# Replacements in a nanobody against an Actinomycetes antitoxin

A tryptophan in a loop of the target, an antitoxin from Actinomycetes, was the landmark of the site. The site also included a largely hydrophobic helical face and a glycine-rich loop leading to a glutamate. Every structure and binding effect below was computed, not measured.

Target sequence: MAIFKINPDWEKQLGRAAERAVKSMASDYQTMLDTLAKRYKGRPVSEIKPALQREWKKIGGSITDPELTQYASHISEGIRIQMKTK

Starting nanobody: QVQLVESGGGLVQPGGSLRLSCVASGFPFSQFIFVIMGWFRQAPGKEREGLSLILRNKKPNTSYSDSVKGRFTISRDNAKNTVYLQMNSLKPEDTAVYYCVAIVFSFDSRKKYWGQGTQVTVSS

Predicted starting complex, target first:
Amino acid sequence: MAIFKINPDWEKQLGRAAERAVKSMASDYQTMLDTLAKRYKGRPVSEIKPALQREWKKIGGSITDPELTQYASHISEGIRIQMKTK
Amino acid sequence: QVQLVESGGGLVQPGGSLRLSCVASGFPFSQFIFVIMGWFRQAPGKEREGLSLILRNKKPNTSYSDSVKGRFTISRDNAKNTVYLQMNSLKPEDTAVYYCVAIVFSFDSRKKYWGQGTQVTVSS
């Protein structure tokens, strides 16, 4: 099970609006990761990596190794990647 | 090294408008989850006040403090790594140093960056 935390200091300075924005962004990544997991379960890591990198970039982030390979491996194995905001 | 540089401040009469720019450089763009950018201001003798934020990611979310809602608009140009604050219907109470801020969220860190500030003076 792969988990990482997003704990933005921003929330203290802009209150609930910043908190909602961070949660909305985490939700977008979660939806993308769940979609890829469903579509690519059992596929080779080499096929998943460029798809994952492309979709991550569409949301506006950037992902490279080693996380790119780790996440692609989880997707290939059917292990759900969870985006947490704590 | 991330650097934020504000510009567009100056002297303006009440009721006037200004557009601030914040150009960002040196972001560690090789790996990040998302970026929040925003504007703060500080008037002499007062605490720093948050005004607005925008997500730099492709799904833009914006928010505003009650003091500027309806008068100020935050926007972005990601190709230029720039965030703007359009300030309309300016009042003497808006006189302050305006700061750009960015928070970069990565897998193992969260880092906050401030600009140098640009002065806005609203007076008759």

Numbering is sequential along each chain. At the start, binder I36, F40, L53, V101 and I103 surrounded target W10, while binder F34 and L55 covered the helix around target M25. CDR1 ran along the loop at target S62. Each round began from the best design so far, the parent.

## Round 1

Replacing L with K at position 53, K with F at 58 and F with I at 105 placed predicted binding below the parent's. In CDR2, L53 had rested on target W10, L14 and A18, a patch that probably suits a charge poorly. The other two residues had made little or no contact. The variant could not be positioned reliably, so the cause stayed uncertain.

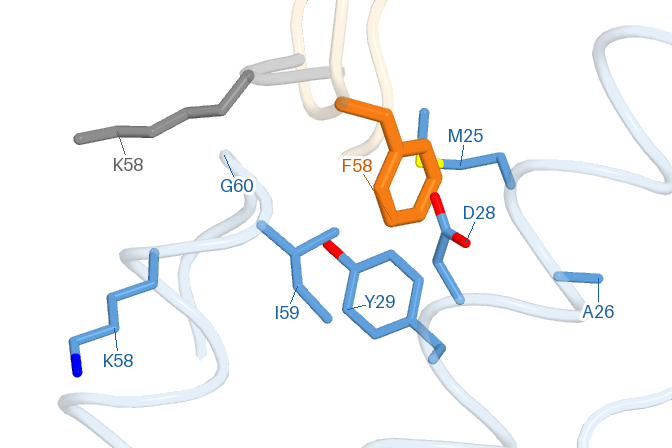
K to F at position 58, overlaid on the parent's pose near target K58 and I59, with the old side chain gray, the new one orange and target residues blue. The close-ups each come from a single predicted structure, whose polar contacts are dashed; some don't hold up in repeat predictions, and the text doesn't count them.

## Round 2

The computed consequence of I to T at position 33, K to Y at 58 and K to E at 59 was a loss. Binder I33 in CDR1 had leaned on target Y29, whereas the CDR2 lysines only grazed the surface. No dependable model emerged to show which replacement mattered.

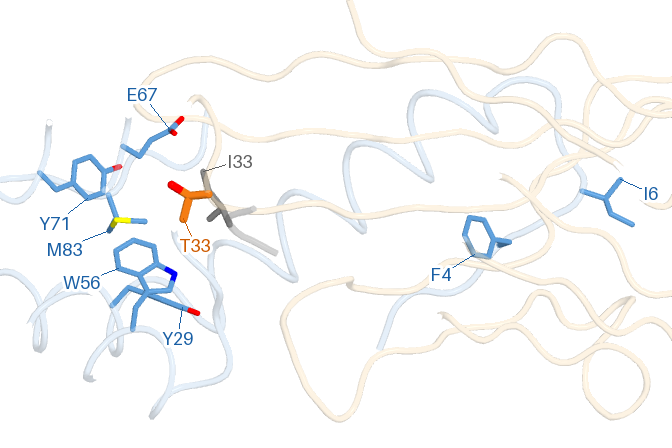
I to T at position 33 beside target Y29, W56 and M83.

## Round 3

With L to F at position 55, K to D at 59 and R to P at 110, predicted association seemed to hold, and the parent stayed. In a shifted pose, binder F55 added target V22 to its contacts with A21 and M25. Binder D59 found no lasting partner, and P110 in CDR3 met target T85 and K86. The added contacts brought no net benefit.

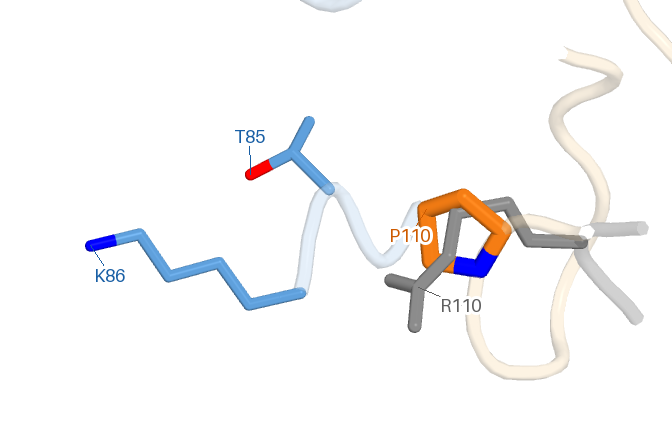
R to P at position 110 near target T85 and K86, with the parent overlaid on the new pose.

## Round 4

For Q to T at position 31 and F to Y at 32, predicted binding moved upward, and both were carried forward. As the pose shifted, binder T31 kept the hydrogen bond to target E67, added bonds to T64 and packed against I63 and E67. Binder Y32 preserved the contacts with target G61 and S62 and gained a backbone hydrogen bond to W56. Threonine's hydroxyl and methyl plausibly suited this partly polar spot, although the replacements were not tested separately.

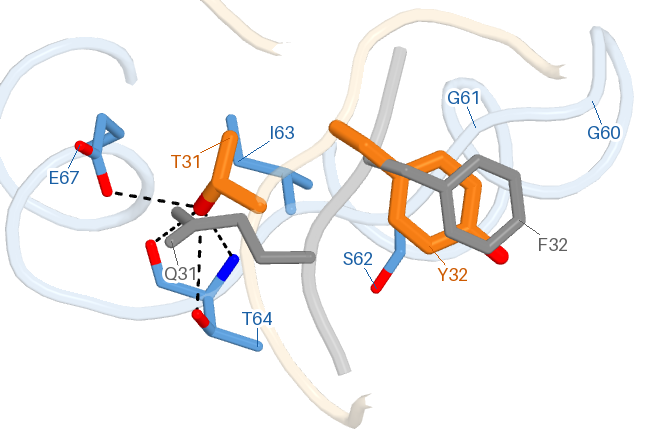
Q to T at position 31 and F to Y at 32 along target G60 to T64 and E67.

## Round 5

F to G at position 29, K to R at 59 and F to L at 107 were predicted to tighten binding, giving a new parent. Binder position 29 exchanged packing on target T64 for a backbone hydrogen bond, perhaps helped by glycine's flexibility. In CDR3, L107 kept target E67 but gave up A2, W56 and Y71. Binder R59, like the lysine before it, had no stable partner. No single replacement could be credited.

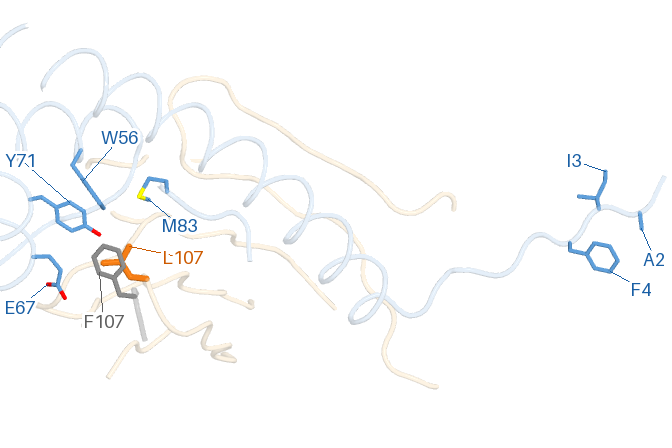
F to L at position 107 among target A2, W56, E67 and Y71.

## Round 6

Modelling put V to T at position 101, R to Y at 110 and K to F at 112 level with the parent, which was retained. In CDR3, position 101 stayed off the target and 110 remained marginal. Binder F112 traded the lysine's salt bridge with target E11 for packing on L14, possibly an even exchange.

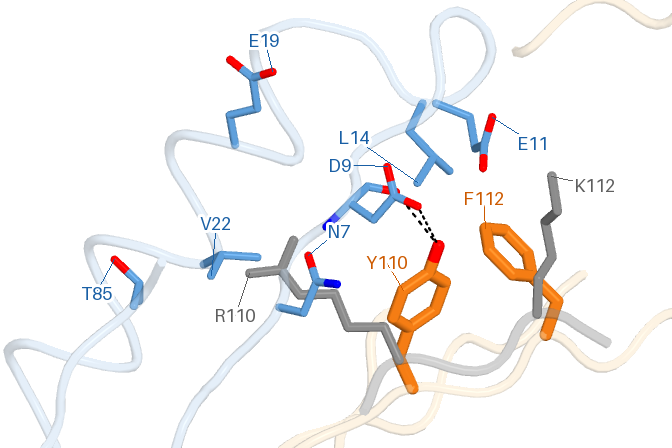
R to Y at position 110 and K to F at 112 near target N7, E11 and L14.

## Round 7

F to L at position 105 and L to R at 107 brought a predicted loss in complex formation. These CDR3 residues had touched target V22 and E67, respectively, and both contacts vanished as the pose moved. Despite its opposite charge, the arginine formed no salt bridge with that glutamate.

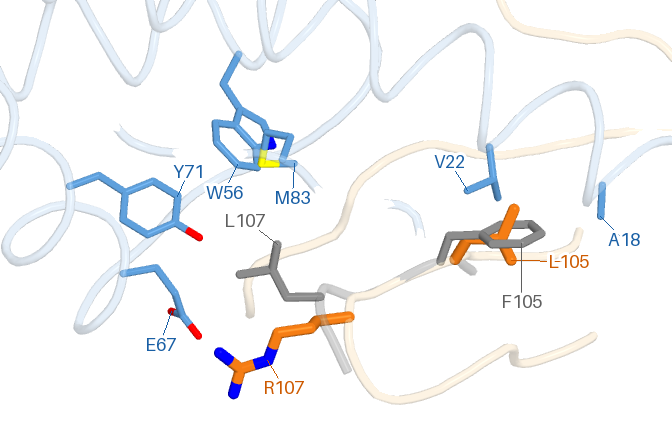
F to L at position 105 and L to R at 107, with target V22, W56 and E67.

## Round 8

With K to R at position 58, modelled association appeared unchanged, and the parent stood. The binder's lysine had packed against the target's own K58, while arginine only brushed target K58 and I59. A salt bridge appeared between binder R59 and target D28 without an overall gain.

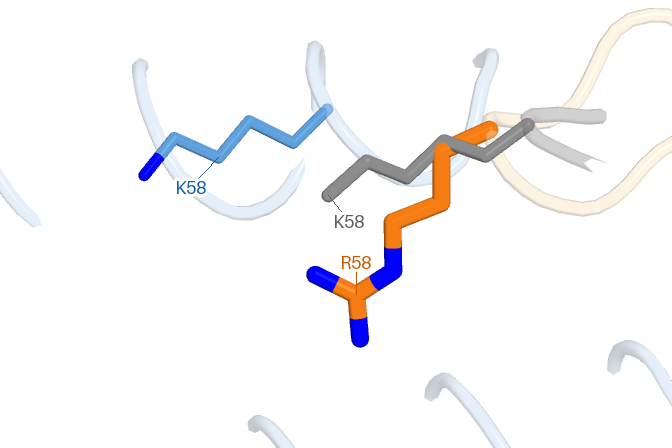
K to R at binder position 58 beside target K58.

## Round 9

T to W at position 31, I to W at 33 and L to V at 53 sent predicted binding steeply downward. Binder W31 still packed but lost threonine's hydrogen bonds to target T64 and E67. Binder W33 reached beyond target Y29 to A26, W56 and M83, while the shorter V53 left target W10 and scarcely reached L14. The pose shifted, suggesting that the added bulk in CDR1 was hard to accommodate.

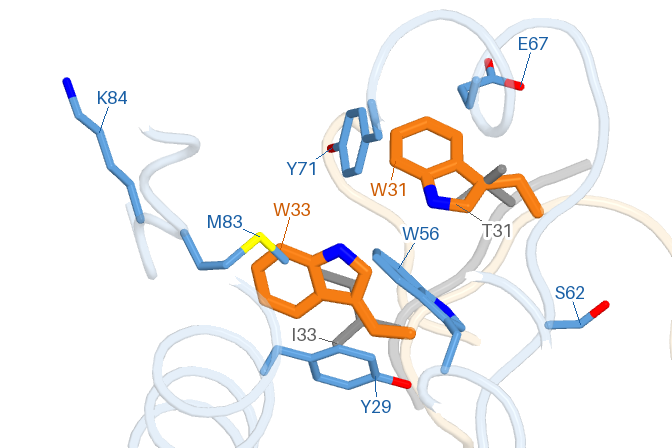
T to W at position 31 and I to W at 33 among target Y29, W56, E67 and M83.

## Round 10

T to Y at position 31 with R to N at 110 was predicted to weaken binding. Binder Y31 still lay against target W56, I63 and E67, but the hydrogen bonds to T64 and E67 were gone, as was the backbone pairing of binder I33 with target G61. Position 110 was peripheral before and after, making the lost threonine the likelier cause.

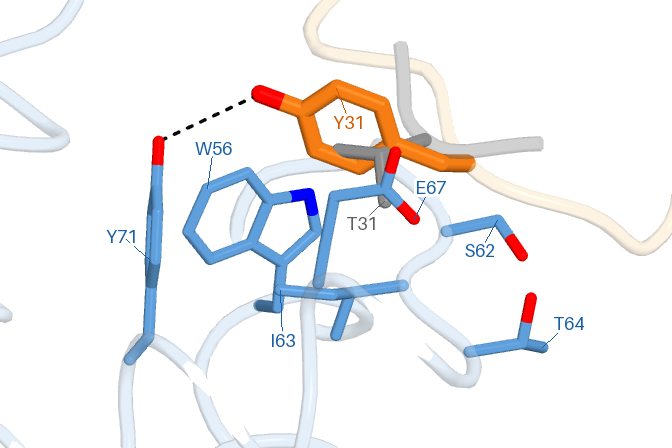
T to Y at position 31 beside target W56, I63, T64 and E67.

## Round 11

I to T at position 33 and R to P at 110 tied with the parent in the prediction and were not kept. Binder T33 preserved the backbone bonds to target Y29 and G61 and touched F4, Y29 and W56, while binder P110 skimmed the surface. The intact backbone bonds may explain why a smaller side chain was tolerated.

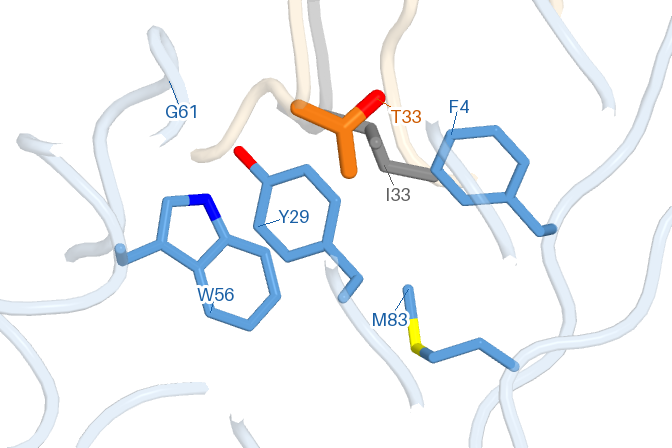
I to T at position 33 among target F4, Y29, W56 and G61.

## Round 12

K to G at position 112 made no appreciable difference to computed complex formation, so the parent remained. The salt bridge to target E11 gave way to glancing contact with F4 and I6. Surface ion pairs often contribute little because water competes for both charges, which may have applied here.

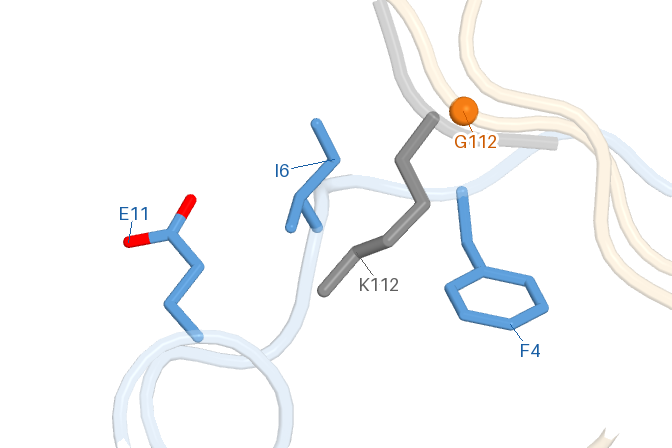
K to G at position 112 near target F4, I6 and E11.

## Round 13

With I to L at position 33, predicted association improved, and this variant became the parent. Leucine retained the backbone bonds to target Y29 and G61 and extended its packing from Y29 to W56 and M83. Binder R59 also gained a salt bridge to target D28. As the only replacement, leucine earned the credit, probably because branching farther from the backbone fitted this hydrophobic pocket better.

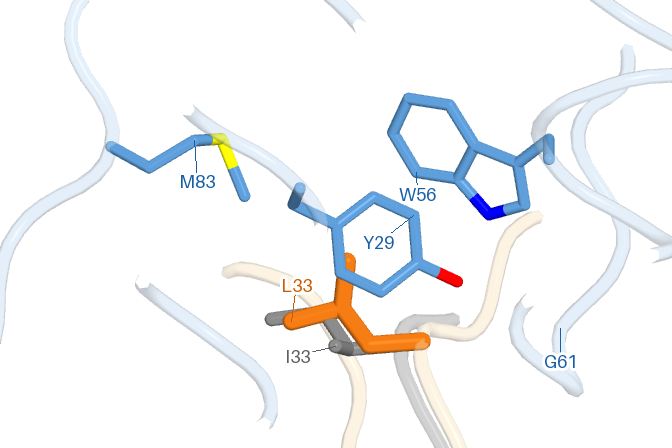
I to L at position 33 among target Y29, W56, G61 and M83.

## Round 14

For G to T at position 29, Y to T at 32 and L to T at 33, the predicted direction was downward. Binder T29 lost the backbone bond to target T64. Binder T32 and T33 kept their backbone bonds, but the former stopped packing on target G61 and S62, and the latter on W56 and M83. Backbone pairing apparently could not make up for the reduced side-chain coverage.

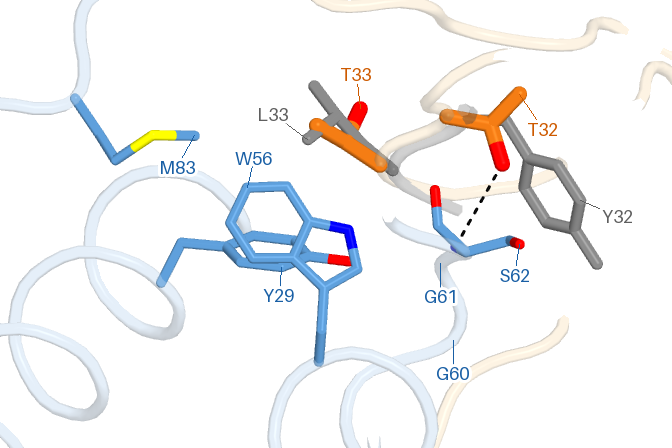
Y to T at position 32 and L to T at 33, with target Y29, W56, G61, S62 and M83.

## Round 15

Y to V at position 32, F to Y at 34 and L to F at 53 were computed to make binding weaker. Binder V32 lost the ring's packing on target G61 and S62, and binder Y34 touched target A21 instead of V22. Although binder F53 spread from target L14 onto W10 and A17, the pose moved and binder L33 lost its backbone pairing with target G61. As in round 14, removing the ring at 32 may have contributed.

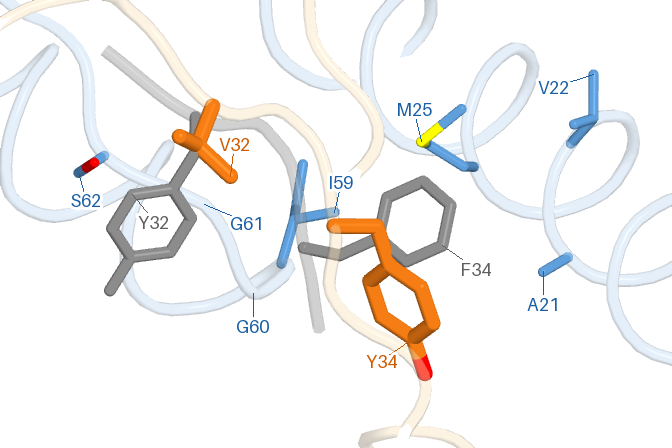
Y to V at position 32 and F to Y at 34 near target A21, V22, M25, G61 and S62.

## Round 16

The prediction placed T to F at position 31, N to Y at 57 and R to K at 59 below the parent. In a shifted pose, binder F31 kept its packing but lacked the hydroxyl that had bonded to target T64 and E67. Binder Y57 touched target G60 as asparagine had, and binder K59 lost the salt bridge to target D28. Either polar loss could have mattered.

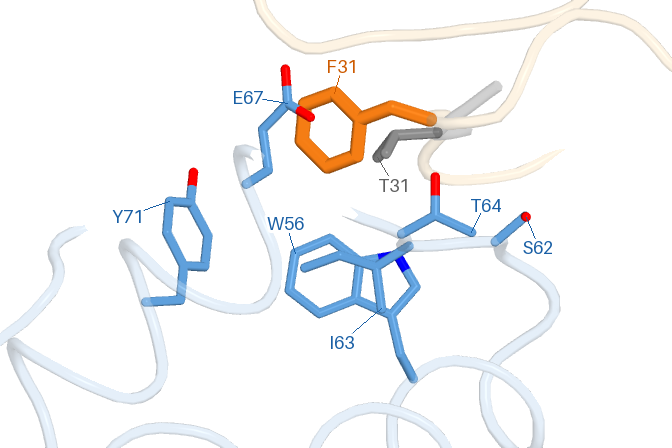
T to F at position 31 beside target W56, I63, T64 and E67.

## Round 17

V to I at position 35 and L to T at 55 had no clear consequence for predicted binding, and the parent was kept. Neither residue at 35 engaged the target. Binder T55 gave up leucine's packing on target A21 and M25 and merely grazed A21, suggesting that this packing was dispensable.

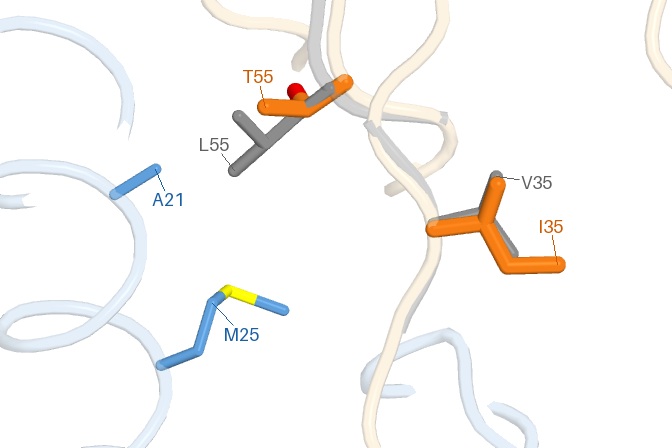
V to I at position 35 and L to T at 55, with target A21 and M25.

## Round 18

With F to G at position 34, L to T at 55 and F to V at 105, modelled association improved, and all were carried forward. Binder G34 and T55 largely withdrew from the helix at target A21, V22 and M25. Binder V105 covered target M25 as well as V22, while binder I36 gained target M25 and binder R110 gained target V22. Smaller side chains may have let their neighbours settle against the helix. T55 had brought no gain in round 17, so it probably did not act alone.

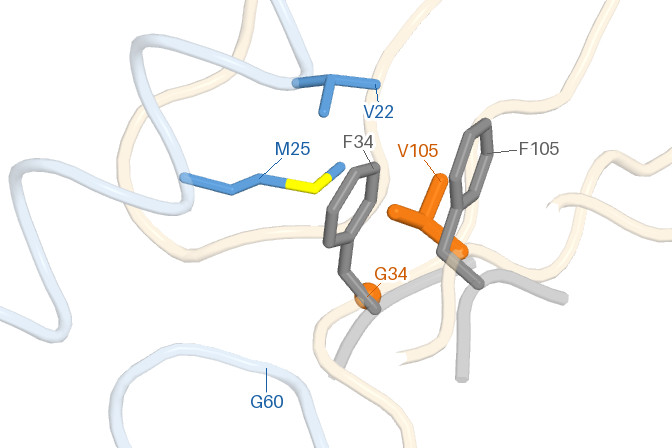
F to G at position 34 and F to V at 105 near target V22, M25 and G60.

## Round 19

L to D at position 33, V to I at 35 and L to N at 53 drove predicted binding sharply downward. Binder L33 had occupied the pocket of target Y29, W56 and M83, binder L53 had covered target L14 and A18, and position 35 had been marginal. No reliable pose was obtained, but placing charged or polar groups on these hydrophobic surfaces was a plausible cause.

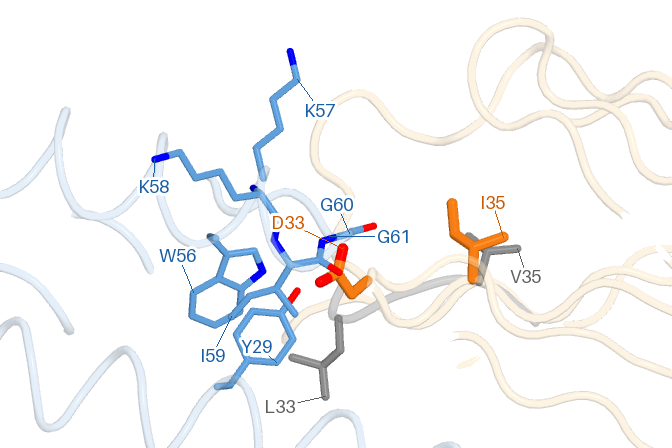
L to D at position 33 and V to I at 35, overlaid on the parent's pose near target Y29, W56 and G61.

## What the predictions favored

The best design came from round 18 and was predicted to bind far better than the start, with a confidently modelled interface. It carried G29, T31, Y32, L33, G34, T55, R59, V105 and L107.

Final nanobody: QVQLVESGGGLVQPGGSLRLSCVASGFPGSTYLGVIMGWFRQAPGKEREGLSLITRNKRPNTSYSDSVKGRFTISRDNAKNTVYLQMNSLKPEDTAVYYCVAIVVSLDSRKKYWGQGTQVTVSS

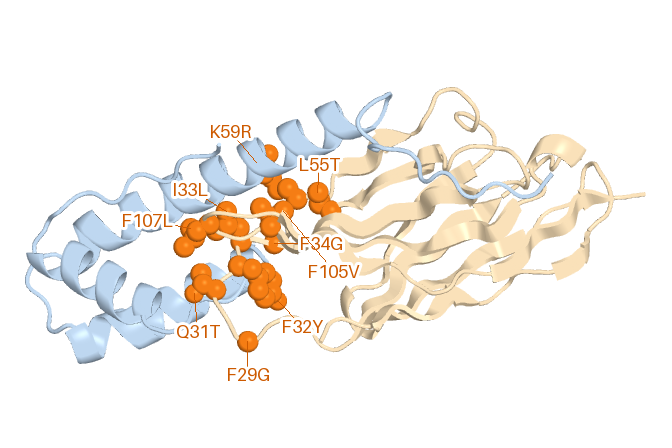
The final complex, with the target pale blue, the binder pale orange and side chains differing from the start as orange spheres.

The predictions favored a CDR1 whose backbone paired with target G61 and S62. They preferred a small hydrogen-bonding threonine at binder position 31, facing target T64 and E67, and an aromatic ring at 32 lying over the loop. At 33 they preferred leucine against target Y29, W56 and M83, the only gain traced to a single replacement.

Along the target helix, the favored binder combined small residues at 34 and 55 with aliphatic packing from I36, L53 and V105. Framework F40 covered target W10, and binder R59 paired with target D28, though that bridge was not shown to help by itself. Binder positions 55, 110 and 112 tolerated varied chemistry.

The predictions disfavored designs with aromatics at 31, no ring at 32, tryptophan or aspartate at 33, arginine at 107, or any tested substitute for leucine at 53. Each of these came with other replacements, so the recurring patterns at 31, 32 and 53 were the firmer warnings.